User: The target is a bacterial NRDE family protein.

Target sequence: MCLISLNWRAHARYELVLVANRDEFHHRPTAAADWWADAPDVFGGRDLSQGGGWLAVSRQRRLAAVTNVRRMVQPDANAPSRGALVADFMRSTQSAAEFAKRLRGRADAYAGFNLLLYDGESLLYTTNHDGFHSERLTPGIHAVSNASLDTPWPKLVRLRDRMSSWTEQAQTDDAALFAALADDQIADDAALPDTGVGLELERLLSPAFIRGPQYGTRACSVIALSTDGTLQFSERRFGPGGSALGETRESFSTILRS

Starting nanobody, numbered sequentially: QVQLQESGGGLVQAGDSLRLSCTTSGSTDGILAVGWFRQAPGEEREFGASIDFDGDTEYADSVKGRFTISRDNAKNTVYLQMNSLKAEDTAVYYCAAGKPSTGTSPELYQYWGQGTQVTVSS

Co-folded model of the target and the binder:
């Protein structure tokens, strides 16, 4: 997962609206969004290479999403996949804060990550970038890519601004949100971040929607949790060069359990 | 041109650990991934592990849970930590750089090191 923007308790009709692009090598095996066979109340795509996910929701009104942070990788003996963090939270009944507290002691074993955790009451941002920390998100518009929360990379700013406009206009149609995720504008060299991957890759990775032949946007997702507890999950899938591969739409009622 | 140099091979006993290093130099801009492959005598070169530019890893089933790939960008070095070594792990280990392509097949990697021998005695 490479880019997320969200509306947290800032829209009259929605508790949470989240939009995301998952960018990945086209050869990496991936399951389309569906109910998980090993956790039947969890809905989302699966990384078939390592068995985790990048974005998932549940009937118990839980959500988890992860982005990679581009940083120097520290050597370790058995680095777990960052997608396992999504699966672990979604199978758990722990609050977001309890889960993050337990994660602190093992967070250094992971490559750099940003993790968004919704437990039905609070939305928590957790990262191991620049030291492990967690924060409860305040109501408003937020975004994260492959650095810390709200780091103003060109694609992040453009997507967050489109989310803000969608919210200010009180829209409820996801067409404008998918259009924002489809933004393939490459940033000017002067605006590119330097994450150590070199100028060629920084250009390729700069738009919200990446159209590479080997690496690109594999999924655009829009999640809307209404204030009445109805959740809508929409996923559009893409192959090499941004070729359309299909769409999944799912809608279900969620319940809070104590 | 990308140059790759492996080091850290040797003779160990079954159950031991060994750490291989692969240093990259030259025109390293645009490398999509660095991978480790291995070749036992009389066999084809087989995928072991890879790490991409985003820090995501991929492992062959035969090494999952025992081998860990990692990267130190300041040193332009990719490591393969090999734990719980078995006689079946005896092979020449090659590092490879994927530019412009990558994957789990050797033909998808364009630059290769000379290899380092790993021998696991029982």
């Amino acid at each position: 997962m490479c880019l997320i923007s969200l509306n947290w308790r800032a829209h009259a009709r929605y508790e949470l609206v989240l939009v995301a692009n998952r960018d990945e090598f086209h050869h990496r095996p991936t399951a389309a969004a569906d109910w998980w066979a090993d956790a039947p109340d969890v809905f989302g795509g699966r990384d078939l290479s390592q068995g985790g996910g990048w974005l998932a929701v549940s009937r118990q009104r839980r959500l988890a999403a992860v982005t990679n942070v581009r940083r120097m990788v520290q050597p370790d003996a058995n680095a777990p996949s960052r997608g396992a963090l999504v699966a672990d939270f979604m199978r758990s009944t722990q609050s977001a804060a309890e889960f993050a507290k337990r994660l602190r002691g093992r967070a250094d074993a992971y490559a750099g990550f940003n993790l968004l955790l919704y437990d039905g009451e609070s939305l928590l941002y957790t990262t191991n970038h620049d030291g492990f920390h967690s924060e409860r998100l305040t109501p408003g518009i937020h975004a994260v890519s492959n650095a810390s929360l709200d780091t103003p990379w060109p694609k992040l700013v453009r997507l967050r601004d489109r989310m803000s406009s969608w919210t200010e206009q009180a829209q409820t149609d996801d067409a404008a949100l998918f259009a924002a995720l489809a933004d393939d504008q490459i940033a000017d060299d002067a605006a590119l971040p330097d994450t150590g991957v070199g100028l060629e890759l920084e250009r390729l990775l700069s738009p919200a929607f990446i159209r590479g032949p080997q690496y690109g946007t594999r999924a655009c997702s829009v999640i809307a949790l209404s204030t009445d507890g109805t959740l809508q999950f929409s996923e559009r899938r893409f192959g090499p060069g941004g070729s359309a591969l299909g769409e999944t739409r799912e809608s279900f009622s969620t319940i809070l359990r104590s | 041109q990308v140059q790759l140099q492996e080091s850290g091979g040797g003779l160990v006993q079954a159950g031991d650990s060994l750490r291989l290093s692969c240093t990259t130099s030259g025109s390293t801009d645009g490398i999509l991934a660095v991978g480790w492959f291995r070749q036992a005598p009389g066999e084809e070169r087989e995928f072991g592990a890879s790490i991409d530019f985003d820090g995501d890893t991929e492992y062959a089933d035969s090494v999952k849970g025992r081998f860990t790939i990692s990267r130190d960008n300041a040193k332009n070095t990719v490591y393969l930590q090999m734990n719980s070594l078995k006689a079946e792990d005896t092979a020449v280990y090659y590092c490879a750089a994927g530019k412009p392509s990558t994957g789990t097949s050797p033909e998808l990697y364009q630059y290769w090191g000379q290899g380092t021998q790993v021998t696991v005695s029982s």

Expert: None of these binders has been made or assayed, so all structures and binding effects are predictions.

User: The binder's Glu58, in CDR2, hydrogen-bonds to target His27. Is Glu58Phe predicted to compromise binding relative to the starting design?

Expert: Yes, it is. The candidate has no reliable binding pose, perhaps because a phenyl ring cannot replace that hydrogen bond. The starting design remains the incumbent.

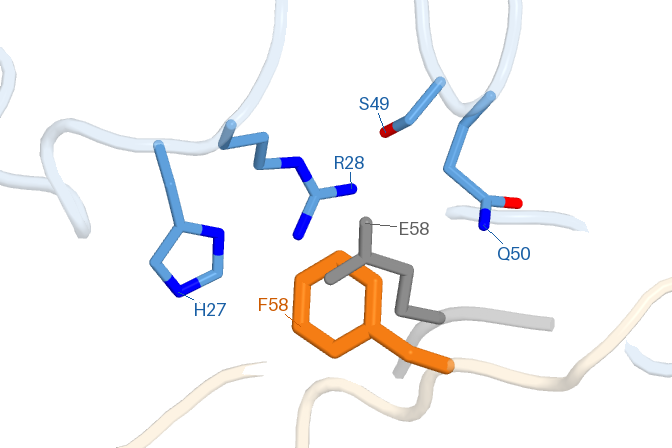
Glu58Phe near target His27, with the old side chain gray, the new one orange and target residues blue. These views use one predicted model apiece and draw its polar contacts as dashes; the text goes by what most predictions agree on, which may be fewer bonds.

User: Phe53, in CDR2, rests against target Phe25, Val197, Leu201, Leu205 and Tyr215. Would the Phe53Lys variant be predicted to bind weaker than the incumbent, or stronger?

Expert: Weaker, most likely. No convincing complex emerges, probably because a charged side chain suits this hydrophobic patch poorly.

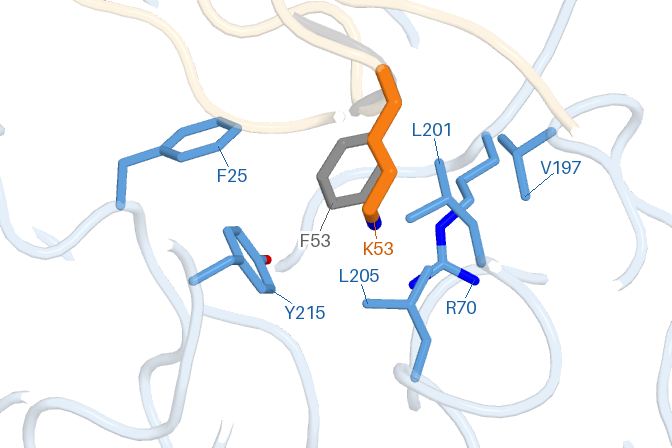
Phe53Lys overlaid on the earlier pose, among target Phe25, Val197, Leu201, Leu205 and Tyr215.

User: Asp56, in CDR2, hydrogen-bonds to target Asn68 and forms a salt bridge with Arg82, close to Glu24. Pro100, in CDR3, grazes target Gln214. Suppose Asp56Glu+Pro100Asp were introduced. What would happen to binding?

Expert: It is predicted to weaken, and the pose becomes uncertain. A longer acid may misalign those bonds, or losing proline may loosen CDR3; the two effects cannot be separated.

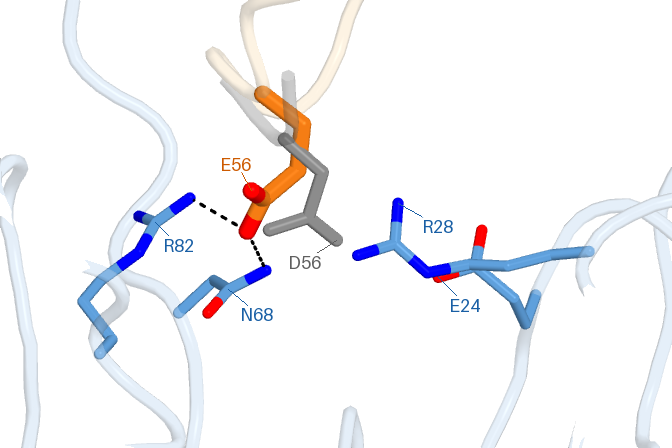
Asp56Glu near target Glu24, Arg28, Asn68 and Arg82.

User: Gly103, in CDR3, only brushes target His27. Does Gly103Arg compromise predicted binding?

Expert: No, it's a predicted improvement and becomes the incumbent. Arg103 lies against target Phe25, though near the like charge of Arg28. The binder's Asp56 gains a salt bridge to target Arg28, and its Asp29 meets target Leu199 and Glu200. These gains may outweigh the repulsion and a few lost contacts.

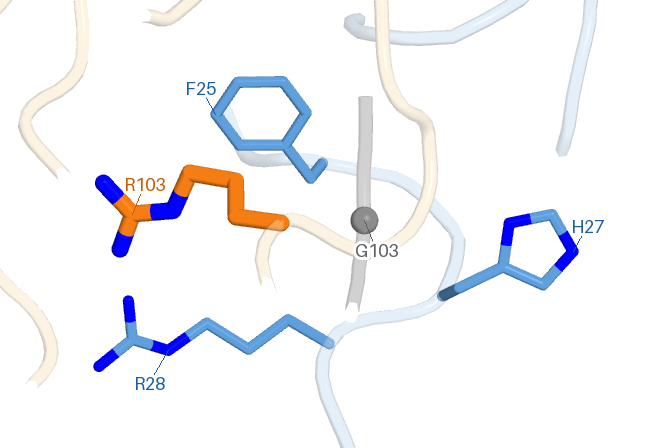
Gly103Arg beside target Phe25, His27 and Arg28.

User: Tyr59, in CDR2, makes marginal contact with target Ala77 and Asn78. Would Tyr59Leu be expected to bind weaker or stronger?

Expert: Stronger, most likely, so it is carried forward. Leu59 has no lasting contact with the target, but the binder's framework residues Arg19 and Ser70 gain a salt bridge and a hydrogen bond, respectively, to target Asp76. The benefit seems indirect: a smaller side chain may let the framework settle differently.

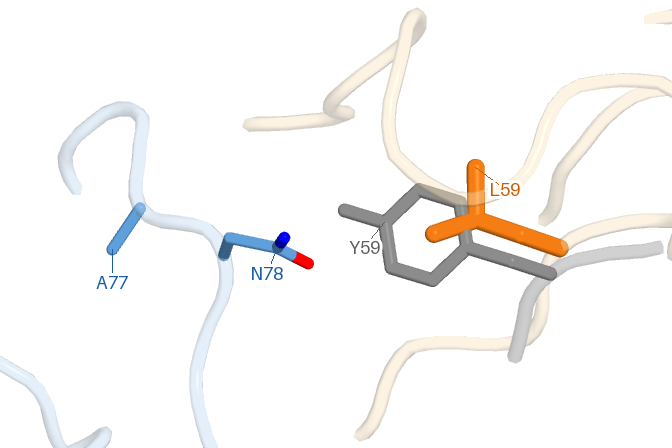
Tyr59Leu near target Ala77 and Asn78.

User: Asp29, in CDR1, sits against target Glu200, another acid. Suppose Asp29Leu were introduced. What would happen?

Expert: Binding is expected to weaken sharply, with no dependable pose. The contacts don't explain this, since removing a repulsion should help. Aspartate may support the loop's shape.

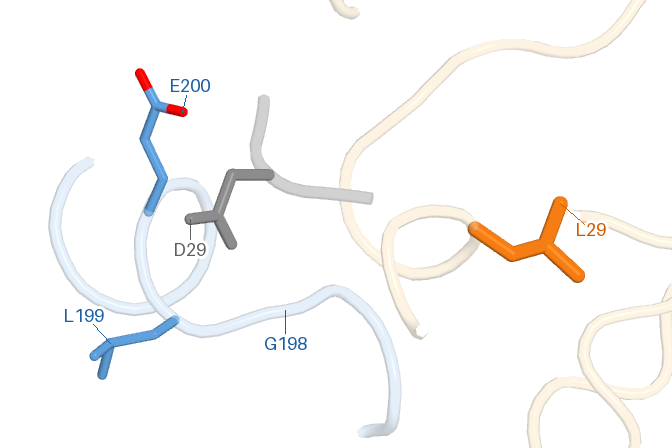
Asp29Leu overlaid on the earlier pose, near target Gly198, Leu199 and Glu200.

User: Asp52, in CDR2, touches target Phe25 and lies near Glu24. Does Asp52Glu compromise modelled binding?

Expert: Yes, severely, according to the prediction. Glu52 keeps the same neighbors, but the binder's Asp56 now also approaches target Glu24, while forming a bridge to Arg82. The binder's Asp54 loses its packing against target Asn68, and its Arg19 loses the bridge to Asp76. There may be little room for a longer side chain in this acidic cluster.

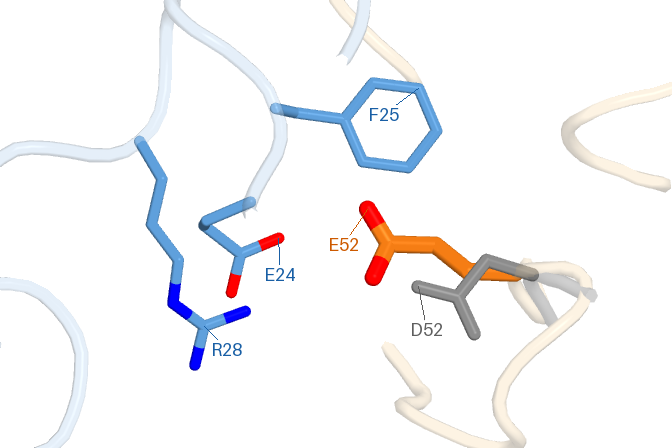
Asp52Glu beside target Glu24, Phe25 and Arg28.

User: Asp54, in CDR2, contacts and hydrogen-bonds to target Asn68, and has a backbone hydrogen bond with Arg82. Would Asp54Tyr be predicted to bind weaker or stronger?

Expert: Weaker, most likely. Tyr54 keeps the backbone bond, touches target Met1, Asn68, Val69, Arg70 and Asn146, and hydrogen-bonds to the last two. However, its bond to Asn68 disappears, as do the binder's salt bridges to target Arg28 and Asp76, although one to Arg82 forms. Accommodating the ring may cost more than its contacts repay.

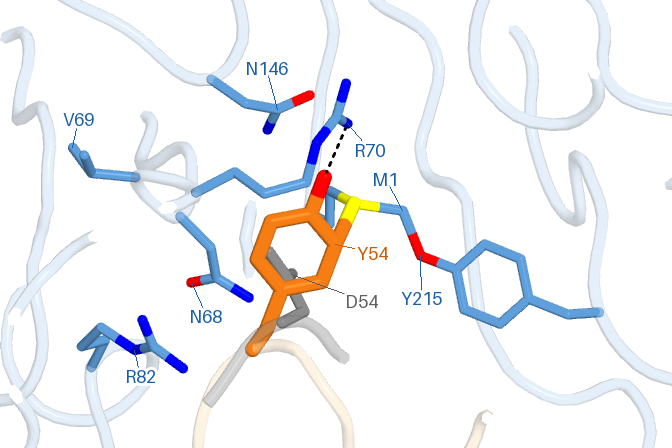
Asp54Tyr among target Met1, Asn68, Val69, Arg70, Arg82 and Asn146.

User: Pro100 lightly touches target Phe25 and Gln214. Suppose Pro100Leu were introduced on its own. What would happen?

Expert: Computed binding falls steeply, and no credible pose is found. Both candidates lacking this proline fare worse, suggesting that its rigid ring shapes CDR3.

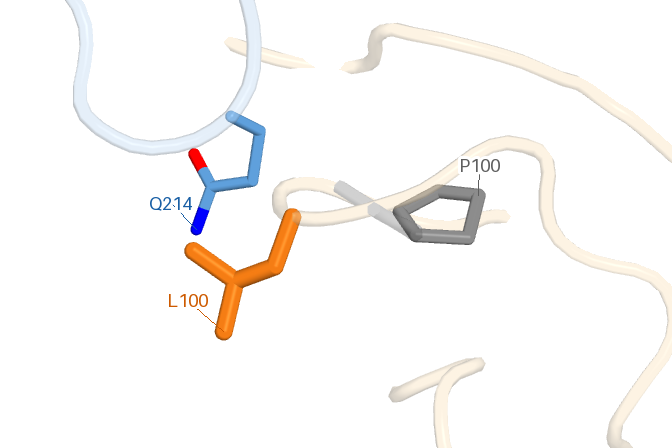
Pro100Leu overlaid on the earlier pose, near target Gln214.

User: In CDR3, Arg103 sits near target Arg28, while Pro106 has no consistent target contact. Is Arg103Ser+Pro106Gly expected to compromise binding?

Expert: No, it's a computed improvement and the new incumbent. The binder shifts, with Ser103 grazing target Pro213 and Gly106 grazing Pro213 and Gln214. The binder's Gly30 gains a backbone-to-backbone hydrogen bond with target Val197, which Phe53 also touches again. Its Asp29 leaves target Glu200, and its Arg19 loses the bridge to Asp76. Reduced repulsion or a more flexible loop could be responsible, but neither substitution can be credited alone.

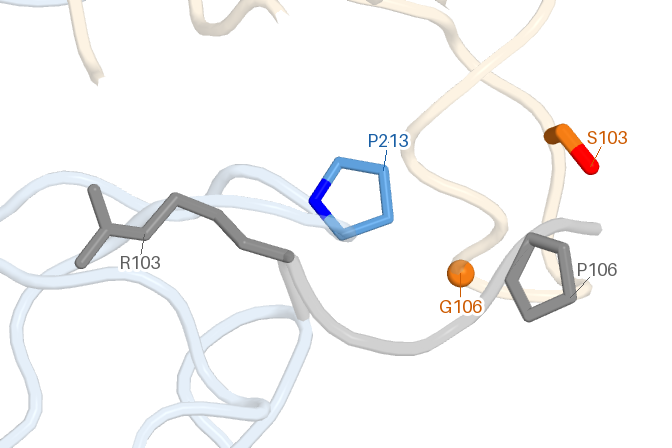
Arg103Ser+Pro106Gly near target Pro213, with the old binder overlaid on the new pose.

User: Gly30, in CDR1, now has that backbone bond to target Val197. Would Gly30Asn be predicted to bind weaker or stronger?

Expert: Stronger, most likely, and it takes over as incumbent. Asn30 keeps the bond, nestles against target Gly198 and Glu200, and hydrogen-bonds to the backbone of Leu199, Glu200 and Leu201. Its amide plausibly caps the start of that helix, where backbone NH groups need partners. The binder's Ser101 also gains a backbone hydrogen bond with target Gln214.

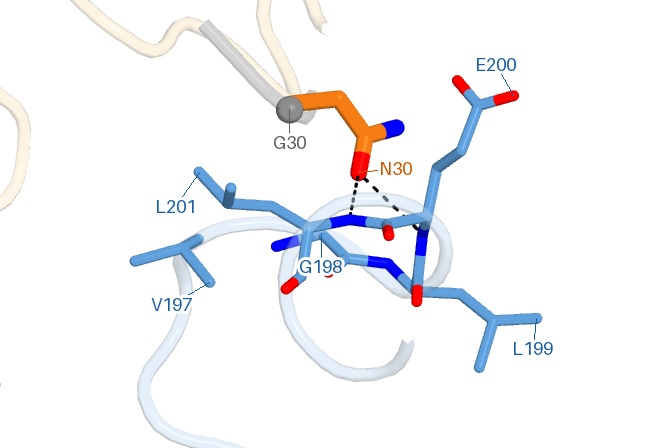
Gly30Asn beside target Val197, Gly198, Leu199, Glu200 and Leu201.

User: Thr57, in CDR2, has backbone hydrogen bonds with target Arg28 and Gln50, plus another bond to Gln50. Suppose Thr57Gln were introduced. What would happen?

Expert: Little change at all is predicted, so the incumbent stays. Gln57 only skims target Arg28, Gln50, Ala77 and Ala79, while the binder's Pro100 picks up contact with target Glu200. Either that compensates, or the lost bonds contribute little.

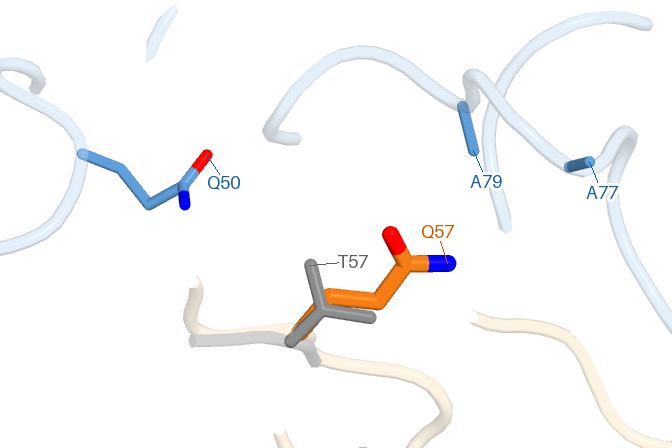
Thr57Gln near target Gln50, Ala77 and Ala79.

User: Ser101, in CDR3, has its backbone bond with target Gln214. Does Ser101Lys compromise computed binding?

Expert: Yes, the predicted loss is large, and the binder cannot be placed reliably. A long, charged side chain may not fit where the loop runs so close to the target.

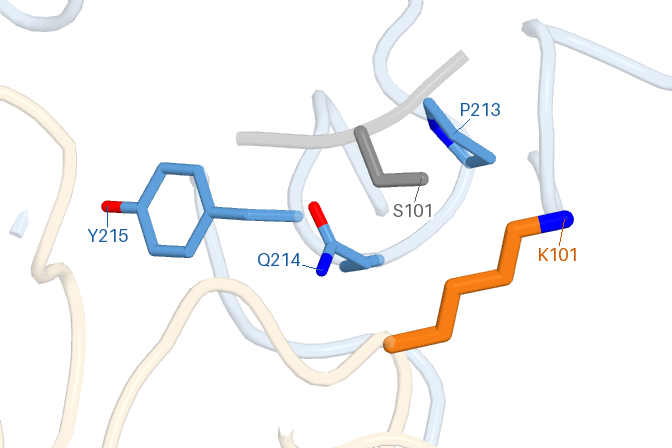
Ser101Lys overlaid on the earlier pose, near target Pro213, Gln214 and Tyr215.

User: Phe53 now contacts target Arg70, Val197, Leu201, Leu205 and Tyr215. Would Phe53Arg be expected to bind weaker or stronger?

Expert: Much weaker, most likely, with no well-defined pose. Like lysine, arginine would bring positive charge into a largely hydrophobic site, and target Arg70 may repel it.

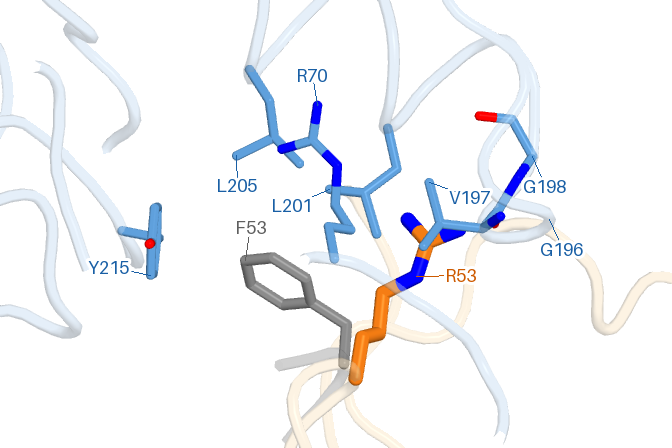
Phe53Arg overlaid on the earlier pose, among target Arg70, Val197, Leu201, Leu205 and Tyr215.

User: Asp52 still adjoins target Glu24 and Phe25, and Gly106 brushes target Pro213 and Gln214. Suppose Asp52Tyr+Gly106Arg were introduced. What would happen?

Expert: Binding is predicted to weaken greatly, leaving no trustworthy pose. Both substitutions add bulk. Crowding at position 52 would fit the glutamate result, but either could be responsible.

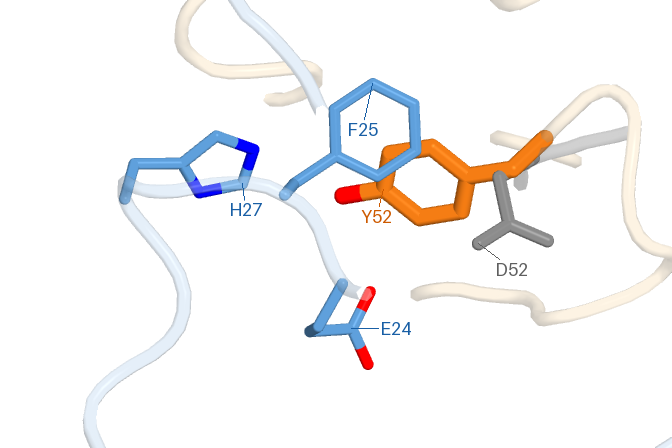
Asp52Tyr near target Glu24, Phe25 and His27.

User: Which design comes out best overall?

Expert: The incumbent, which differs from the start by Gly30Asn+Tyr59Leu+Gly103Ser+Pro106Gly. It has a confidently modelled interface and is predicted to bind far better.

Final sequence: QVQLQESGGGLVQAGDSLRLSCTTSGSTDNILAVGWFRQAPGEEREFGASIDFDGDTELADSVKGRFTISRDNAKNTVYLQMNSLKAEDTAVYYCAAGKPSTSTSGELYQYWGQGTQVTVSS

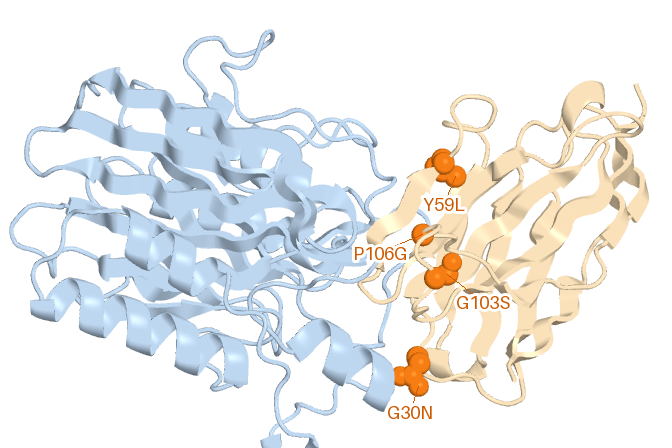
The final complex, with the target pale blue, the binder pale orange and side chains that differ from the start as orange spheres.

User: What does this target want from a binder?

Expert: The predictions favor a hydrophobic ring at binder position 53, against target Val197, Leu201, Leu205 and Tyr215, with Leu32 nearby on target Phe25. Around it, they favor compact polar residues: Asn30 at the helix beginning with target Leu199, Asp52 beside target Phe25, and Asp54 and Asp56 at target Asn68 and Arg82. They also favor keeping the binder's Asp29 and its Glu58, which bonds to target His27, and having leucine at 59.

In CDR3, they favor Pro100, a small residue at 101 and the Ser103 and Gly106 pairing, with the loop's backbone bonding to target Gln214. Position 57 tolerates glutamine. The predictions argue against positive charge at 53, larger side chains at 52, 54 or 101, and replacing Pro100.